Client: My target is a DUF192 domain-containing protein from Methanohalophilus. How does the starting minibinder sit on it?

Target: MLLISNGNAVASKVEVASSFLAKSRGLMFRRSIPEDYAMLFTFKKPEKVSLHMVFVPFPIDVLLLDTGMRILETRYLKAWIGLLNSKTKVSYVVEMPAGSIARHKLKIGQQLSLVD

Starting binder: QLLVLVVEKAKLEEDDGGKKLKFEIKLRAAPGFKDEKVLKEIFDEAEEYIKERADIKEVKQSPFVIEIKAEVDKKNPYYKEVKAEVKALPLLVQ

Folding the sequences together gives this model.
């Protein structure tokens, strides 16, 4: 499963977190994540989200997406202490290794897609 | 990750004799969060994470709170990692 932006793979190892437990655990208690990794949080309806980094010992890049998987916000969250409150309701959250936004030149307004 | 918990207390103490790092962490359900089953899963995982890296001396757990006191010996291979991680925890207490 690939996460794609503008015809280019942003991540080639995608975990989908759809249950509330999976989204609450997220990346907690992991020592690291691969460079080509993304966790995709799915929500049944758009909602405001708040994220934390307790027990996440590495920094991450975050995308907040609308229902069409279009980027609404981009963020960097520092290991352990990062916090995020979304400005608007979102339908997806993408968590990736720190540096992924810069490496893939991800910007607000770009659309992502999942492909098999 | 979704904000389902907050750090209520975090303390770090280094033994001046240079042999042990002692720490305390207290986690509480975020305001308004009521799902005890999810909290138990997260609290159990937090305890296992710490147990793997440190010598737990005390655990107090209720449906919405877990408090852990632990030590890590300087000879423990996780000593440097735990020291760095626990130094960040007091910054979360607000």
């Amino acid at each position: 499963m690939l996460l794609i932006s503008n015809g280019n793979a942003v991540a080639s190892k995608v975990e989908v977190a759809s249950s509330f437990l999976a989204k609450s655990r997220g990346l907690m208690f992991r020592r690291s994540i691969p460079e080509d990794y993304a966790m995709l949080f799915t929500f049944k309806k758009p909602e405001k989200v708040s994220l934390h980094m307790v027990f996440v010992p590495f920094p991450i890049d975050v995308l907040l997406l609308d229902t069409g998987m279009r980027i609404l916000e981009t963020r960097y969250l520092k290991a352990w202490i990062g916090l995020l409150n979304s400005k608007t309701k979102v339908s997806y959250v993408v968590e990736m290794p720190a540096g992924s936004i810069a490496r893939h030149k991800l910007k607000i307004g770009q659309q992502l897609s999942l492909v098999d | 990750q979704l904000l389902v918990l907050v750090v209520e207390k975090a303390k770090l103490e280094e033994d001046d004799g240079g042999k042990k790092l002692k720490f305390e962490i207290k986690l509480r359900a975020a305001p308004g969060f009521k799902d005890e089953k999810v909290l138990k899963e997260i609290f159990d995982e937090a305890e296992e994470y710490i147990k793997e890296r440190a010598d737990i001396k005390e655990v107090k757990q209720s449906p919405f709170v877990i408090e852990i006191k632990a030590e890590v010996d300087k000879k423990n291979p996780y000593y440097k990692e735990v020291k760095a991680e626990v130094k960040a925890l007091p910054l979360l207490v607000q």

Consultant: The structures are computed, and each edit's effect is inferred from them rather than measured. The binder's Gln1 nestles against target residues 25 to 28, hydrogen bonding to Leu27, His52 and Glu95. Leu2 and Leu3 make backbone hydrogen bonds to target Lys23 and Ser50. The binder's first helix covers target Leu21, Arg25, Phe29 and Phe55, and its second meets Trp80 and Ile81. This design is our first baseline.

Client: Take methionine in place of Leu2 and Leu5, and proline in place of Glu41. These touch target Phe20, Lys23 and Phe43; His52 and Val54; and Leu21, respectively. Is the mutant a better binder?

Consultant: No, they're predicted to be on par. Met2 trades target Phe20 for neighbours including Phe41, Met5 keeps only Val54, and Pro41 still meets Leu21. Gains and losses may cancel.

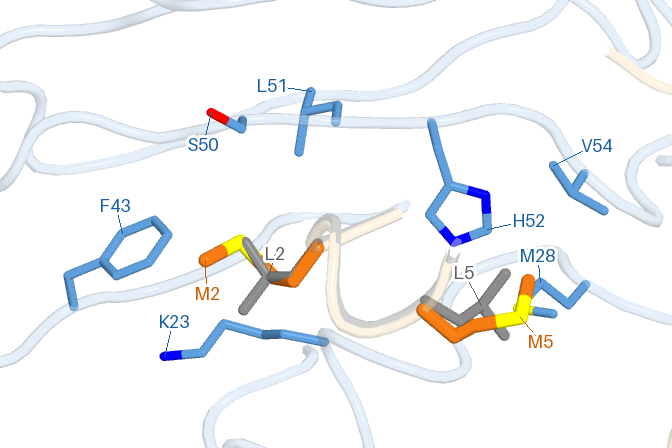
Methionine in place of Leu2 and Leu5 near target Lys23, Phe43 and Val54, with old side chains gray, new ones orange and target residues blue. Dashes in these pictures mark polar contacts in a single prediction; the text follows the consensus of the predictions, so the two can differ.

Client: Does binding rise with tyrosine in place of Leu2 and glutamine in place of Ala46, which lies against target Phe29 and Phe55?

Consultant: No, predicted binding falls steeply, and no reliable pose emerges. Either larger side chain could crowd its aromatic surroundings.

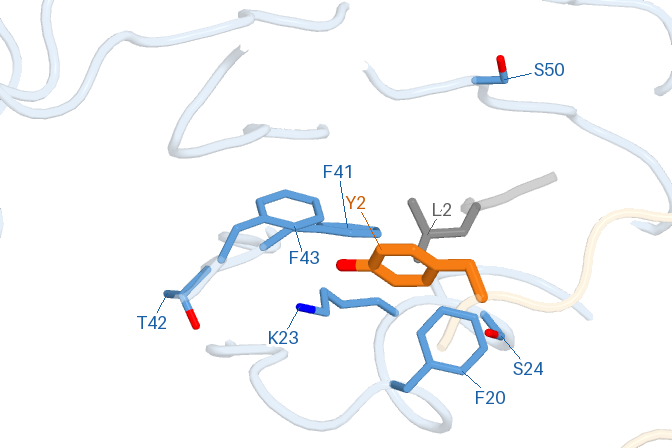
Tyrosine in place of Leu2, overlaid on the baseline pose near target Phe20, Phe41 and Phe43.

Client: Next are alanine in place of Leu3, glutamine in place of Leu5, arginine in place of Val38 and valine in place of Ala88. The leucines share target His52, Val38 touches Leu21, and Ala88 grazes Trp80 and Ile81. Is binding enhanced?

Consultant: No, it's predicted to be greatly diminished, with no dependable placement. Stripping three hydrophobic side chains is a plausible cause.

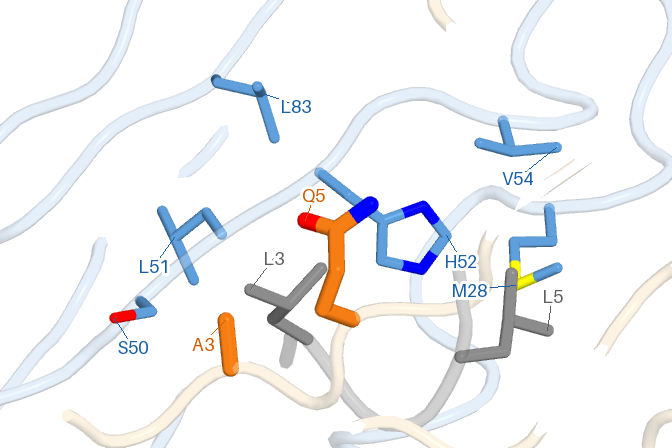
Alanine in place of Leu3 and glutamine in place of Leu5, overlaid on the baseline pose near target His52 and Val54.

Client: What about glycine in place of Glu45, which touches target Phe29 and salt-bridges to Arg25, and glutamate in place of Gln61, outside the interface?

Consultant: It's predicted to be the better binder, and becomes the baseline. Gly45 only brushes target Phe29, Glu61 makes no lasting contact, and Gln1's side chain gains a hydrogen bond to target Glu95. Removing bulk may ease the fit, though neither edit is isolated.

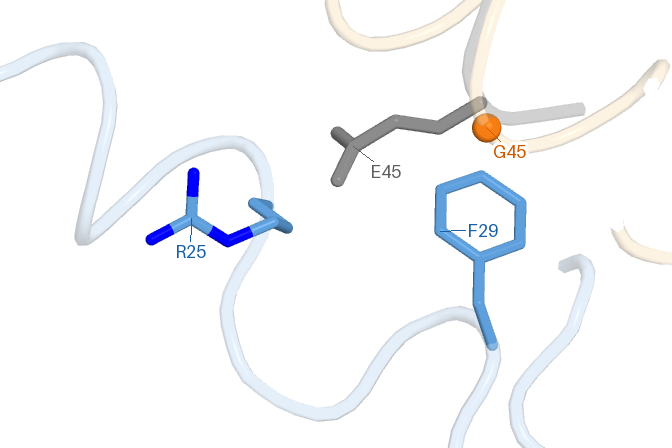
Glycine in place of Glu45 beside target Arg25 and Phe29.

Client: Consider methionine in place of Leu2 and Glu41, and phenylalanine in place of Leu3 and Leu27. Leu3 rests on target Ser50 and His52, and binder Leu27 grazes Phe55. Does binding rise?

Consultant: No, it falls sharply in the prediction. Phe27 reaches target Val54 and Phe55, but Leu5 loses His52 and Val54, and Val4 loses Phe20. Added bulk may displace the binder's opening segment.

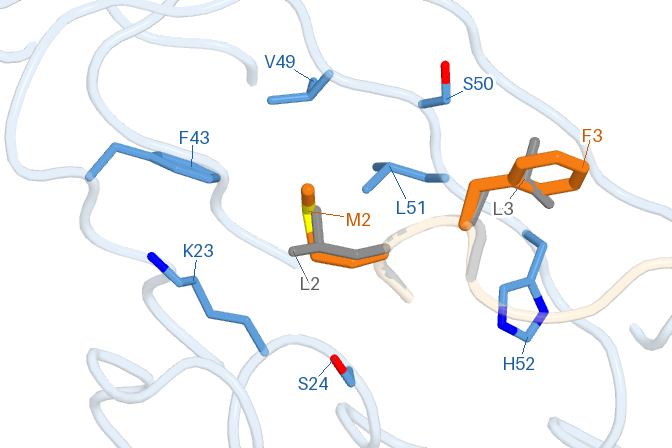
Methionine in place of Leu2 and phenylalanine in place of Leu3 near target Lys23, Phe43 and His52.

Client: Is binding enhanced by tryptophan in place of the hydrogen-bonding Gln1, and phenylalanine in place of Ala46, facing target Phe29 and Phe55?

Consultant: No, expect it to be much diminished; the pose becomes uncertain. Tryptophan cannot reproduce glutamine's bonding, and either ring may be too large.

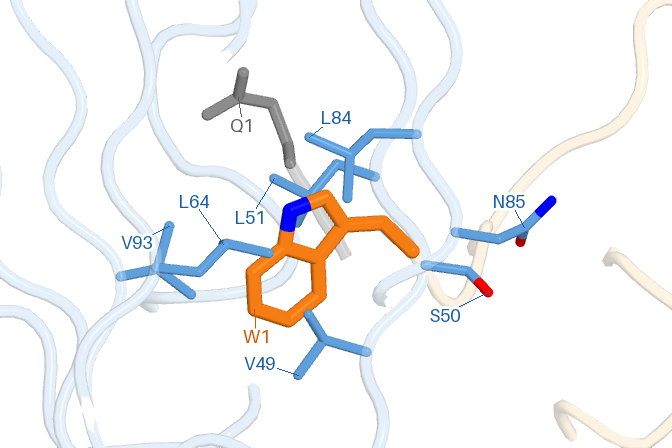
Tryptophan in place of Gln1, overlaid on the baseline pose near target Val49, Ser50 and Leu51.

Client: Now serine in place of Gln1, methionine in place of Leu2, and tryptophan in place of Ile42 and Gly45, which adjoin target Ser24 and Phe29 respectively. A better binder?

Consultant: No, a far poorer one is predicted, without a trustworthy pose. Serine probably cannot span Gln1's partners, and the tryptophans could obstruct the helix.

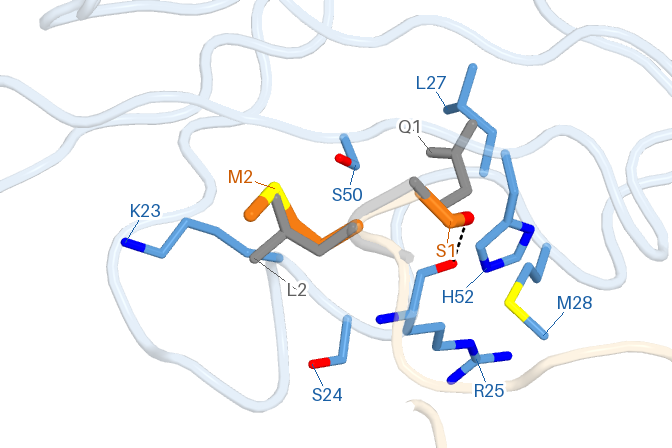
Serine in place of Gln1 and methionine in place of Leu2 near target Lys23, Leu27 and His52.

Client: Does binding rise with phenylalanine in place of Leu3 and Leu5, glutamine in place of Arg53, and valine in place of Leu91? The first two flank target His52, Arg53 is near Arg31, and Leu91 skims Ile81.

Consultant: No, predicted binding stays flat. Phe5 adds target Met28, and Gln53 replaces charge repulsion with a hydrogen bond to Arg31. Phe3 loses the backbone bond to target Ser50, perhaps offsetting those gains.

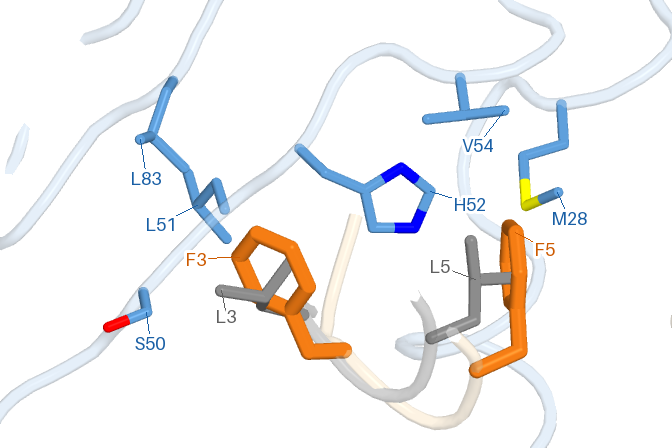
Phenylalanine in place of Leu3 and Leu5 around target Met28, Ser50 and His52.

Client: Take phenylalanine in place of Leu5, threonine in place of Lys11, aspartate in place of Glu41 and glutamate in place of Asp73. Only Leu5, on target His52 and Val54, and Glu41, on Leu21, make steady contact. Is binding enhanced?

Consultant: Yes, it's predicted to be enhanced, so all four enter the baseline. Phe5's broader face adds target Met28, while Asp41 forms a salt bridge with Arg25. Either or both could contribute.

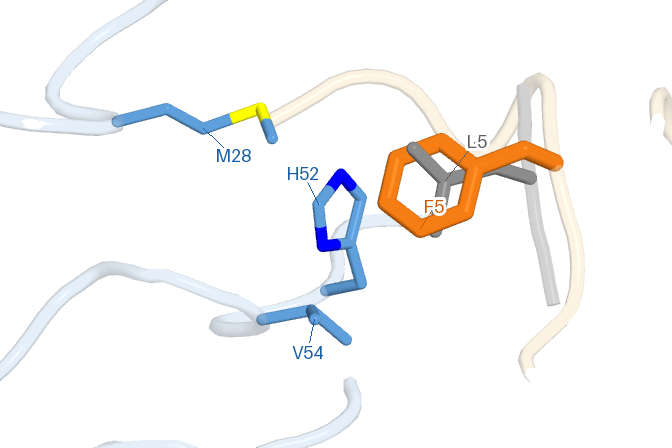
Phenylalanine in place of Leu5 beside target Met28, His52 and Val54.

Client: Is it a better binder with lysine in place of Leu2, among target Phe20, Phe41 and Phe43, and tryptophan in place of Leu92, against Val54, Trp80 and Ile81?

Consultant: No, it's modelled as much poorer. Neither new residue keeps steady contact, and Gln1 loses its bond to target Leu27. A charge probably suits Leu2's aromatic pocket badly.

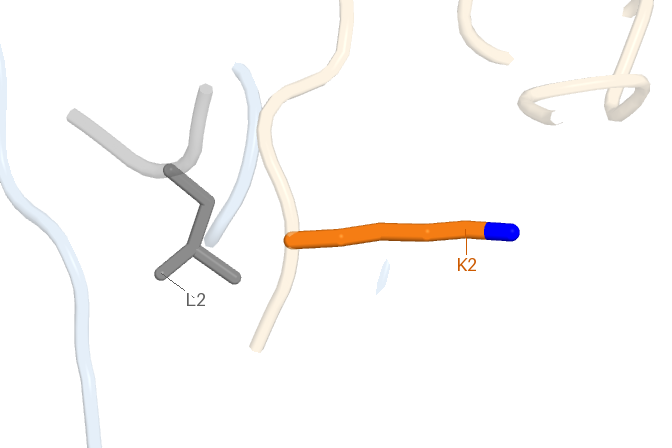
Lysine in place of Leu2, with the old binder overlaid on the new pose and no target residue near enough to draw.

Client: Next, isoleucine in place of Phe33, tryptophan in place of Tyr49 and glutamine in place of Arg53. Phe33 touches target Phe20; Tyr49 touches Phe29, Phe55 and Trp80. Does binding rise?

Consultant: No, it stays level in the prediction. Trp49 keeps those partners and adds target Arg31 and Pro57, while Ile33 and Gln53 make only glancing contact. The aromatic patch apparently accepts a larger ring.

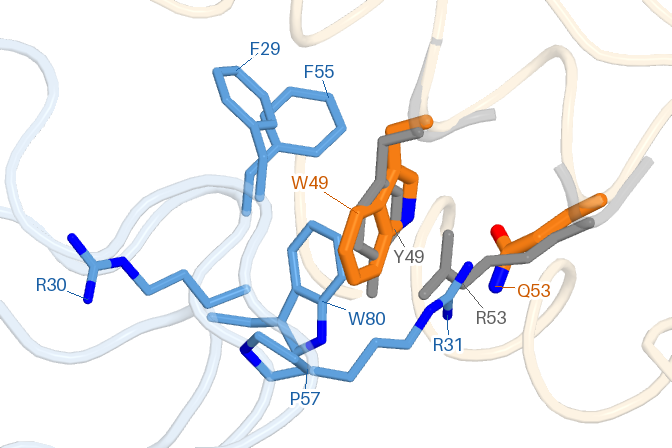
Tryptophan in place of Tyr49 and glutamine in place of Arg53 near target Phe29, Arg31 and Trp80.

Client: At those aromatic contacts, is binding enhanced by threonine in place of Leu2, valine in place of Phe33 and lysine in place of Tyr49?

Consultant: No, predicted binding is heavily diminished. Thr2 adds hydrogen bonds but loses target Phe20 and Phe43, Val33 loses Phe20, and Lys49 brings positive charge near Arg31. Polar bonds seem a poor substitute for the lost packing.

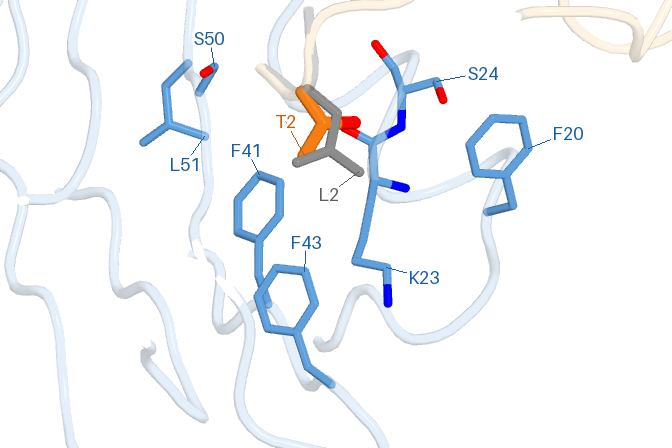
Threonine in place of Leu2 near target Phe20, Lys23 and Ser24.

Client: What about leucine in place of Gln1, which bonds to target Leu27, His52 and Glu95, and glutamate in place of Tyr49, on the aromatic patch?

Consultant: It's predicted to be a far poorer binder. Leu1 retains only the backbone bond to target His52 of those three, and Glu49 touches only Phe55. Both losses probably matter.

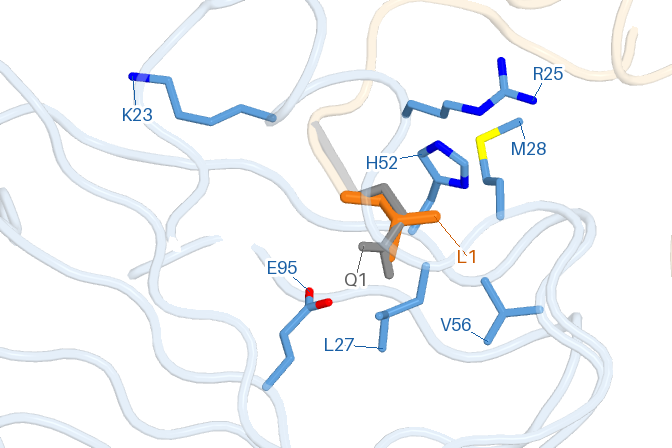
Leucine in place of Gln1 near target Leu27, His52 and Glu95.

Client: Does binding rise with tyrosine in place of Leu12 and Phe33, lysine in place of Ala84, and asparagine in place of Gln94? Only Phe33 steadily touches the target.

Consultant: No, it's expected to stay flat. Tyr33 preserves the ring contact with target Phe20, which may explain this. Binder Glu85 also gains a hydrogen bond to target Trp80.

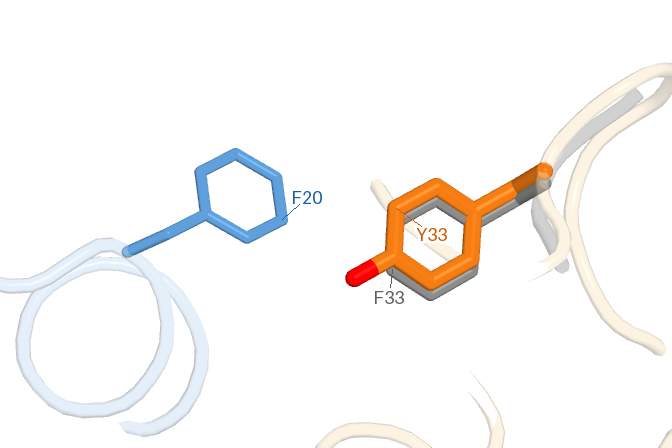
Tyrosine in place of Phe33 beside target Phe20.

Client: Consider glutamate in place of Val4, asparagine in place of Gly45 and glycine in place of Ala46. Val4 contacts target Phe20 and Ser24; the others face Phe29. Is binding enhanced?

Consultant: No, it's strongly diminished in the prediction, with no settled pose. Burying a charge at position 4 could be costly, and Gly46 may weaken the helix.

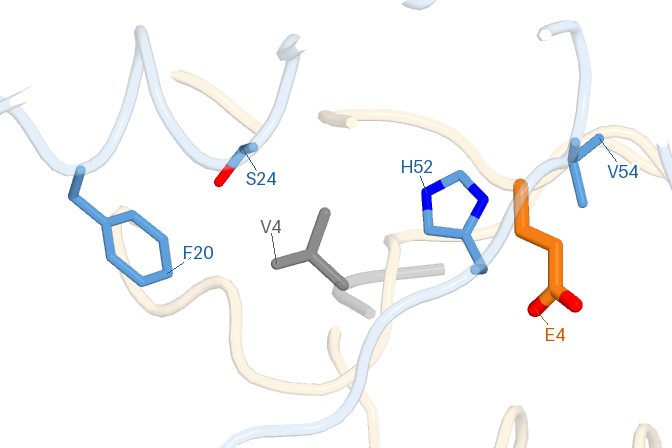
Glutamate in place of Val4, overlaid on the baseline pose near target Phe20 and Ser24.

Client: Now leucine in place of Val4, phenylalanine in place of Val38, isoleucine in place of Ala88 and tryptophan in place of Leu92. These border target Phe20, Leu21, Trp80 and Ile81, respectively. A better binder?

Consultant: No, a much poorer one is predicted, with its placement unresolved. Every edit adds bulk, suggesting overcrowding somewhere.

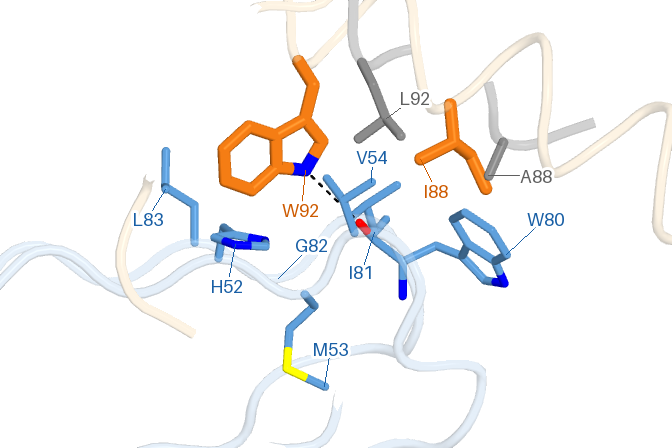
Tryptophan in place of Leu92 and isoleucine in place of Ala88 near target Val54, Trp80 and Ile81.

Client: Does binding rise with asparagine in place of Gln1, glutamate in place of Lys37, which touches target Leu21, and histidine in place of Ala46, against Phe29 and Phe55?

Consultant: No, computed binding falls a long way, leaving no credible pose. The shorter amide may miss Gln1's partners, and histidine may not fit.

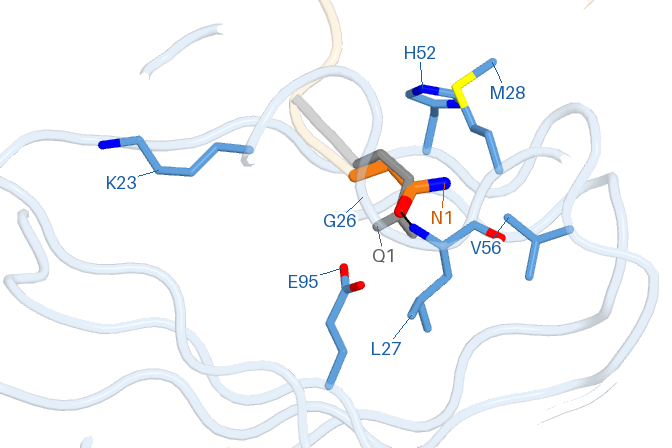
Asparagine in place of Gln1 near target Leu27, His52 and Glu95.

Client: Is binding enhanced by phenylalanine in place of Leu39 and Tyr79, and lysine in place of Pro90? None steadily touches the target.

Consultant: Yes, it's predicted to be enhanced, giving a new baseline. The new residues also stay clear, and the Glu85 bond to target Trp80 appeared earlier without benefit, so contacts don't explain this. Removing a helical proline might steady the fold.

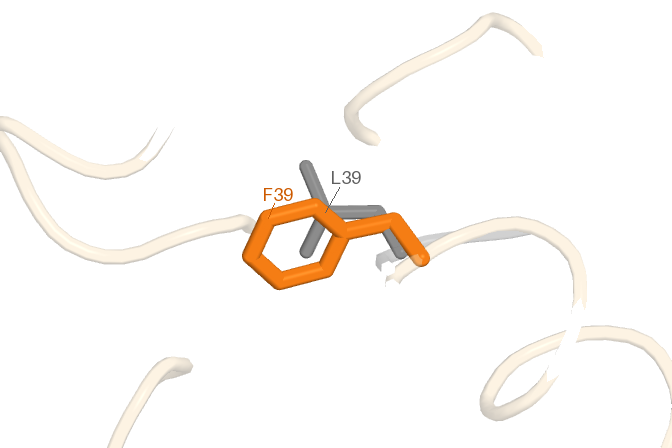
Phenylalanine in place of Leu39, with no target residue near enough to draw.

Client: Which design is best overall?

Consultant: That last mutant, predicted to bind far better than the start, with a confidently modelled interface. It carries Phe5, Thr11, Phe39, Asp41, Gly45, Glu61, Glu73, Phe79 and Lys90.

Final binder: QLLVFVVEKATLEEDDGGKKLKFEIKLRAAPGFKDEKVFKDIFDGAEEYIKERADIKEVKESPFVIEIKAEVEKKNPYFKEVKAEVKALKLLVQ

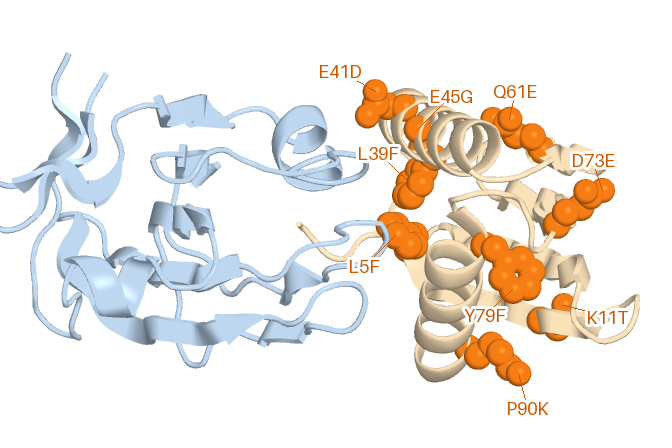
The final complex, with the target pale blue, the binder pale orange and side chains differing from the start as orange spheres.

Client: What does this target want from a binder?

Consultant: The predictions favor glutamine at position 1, bonding to target Leu27, His52 and Glu95, followed by a hydrophobic run: leucine or methionine at 2, leucine at 3, valine at 4 and phenylalanine at 5. Along the first helix, they favor aspartate at 41 for target Arg25, small residues at 45 and 46, and an aromatic ring at 49 for target Phe29, Phe55 and Trp80. They disfavor replacing Gln1 or Ala46, lysine or threonine at 2, charge at 4 or 49, and tryptophan at 92. Every mutant combines edits, so each preference remains an inference.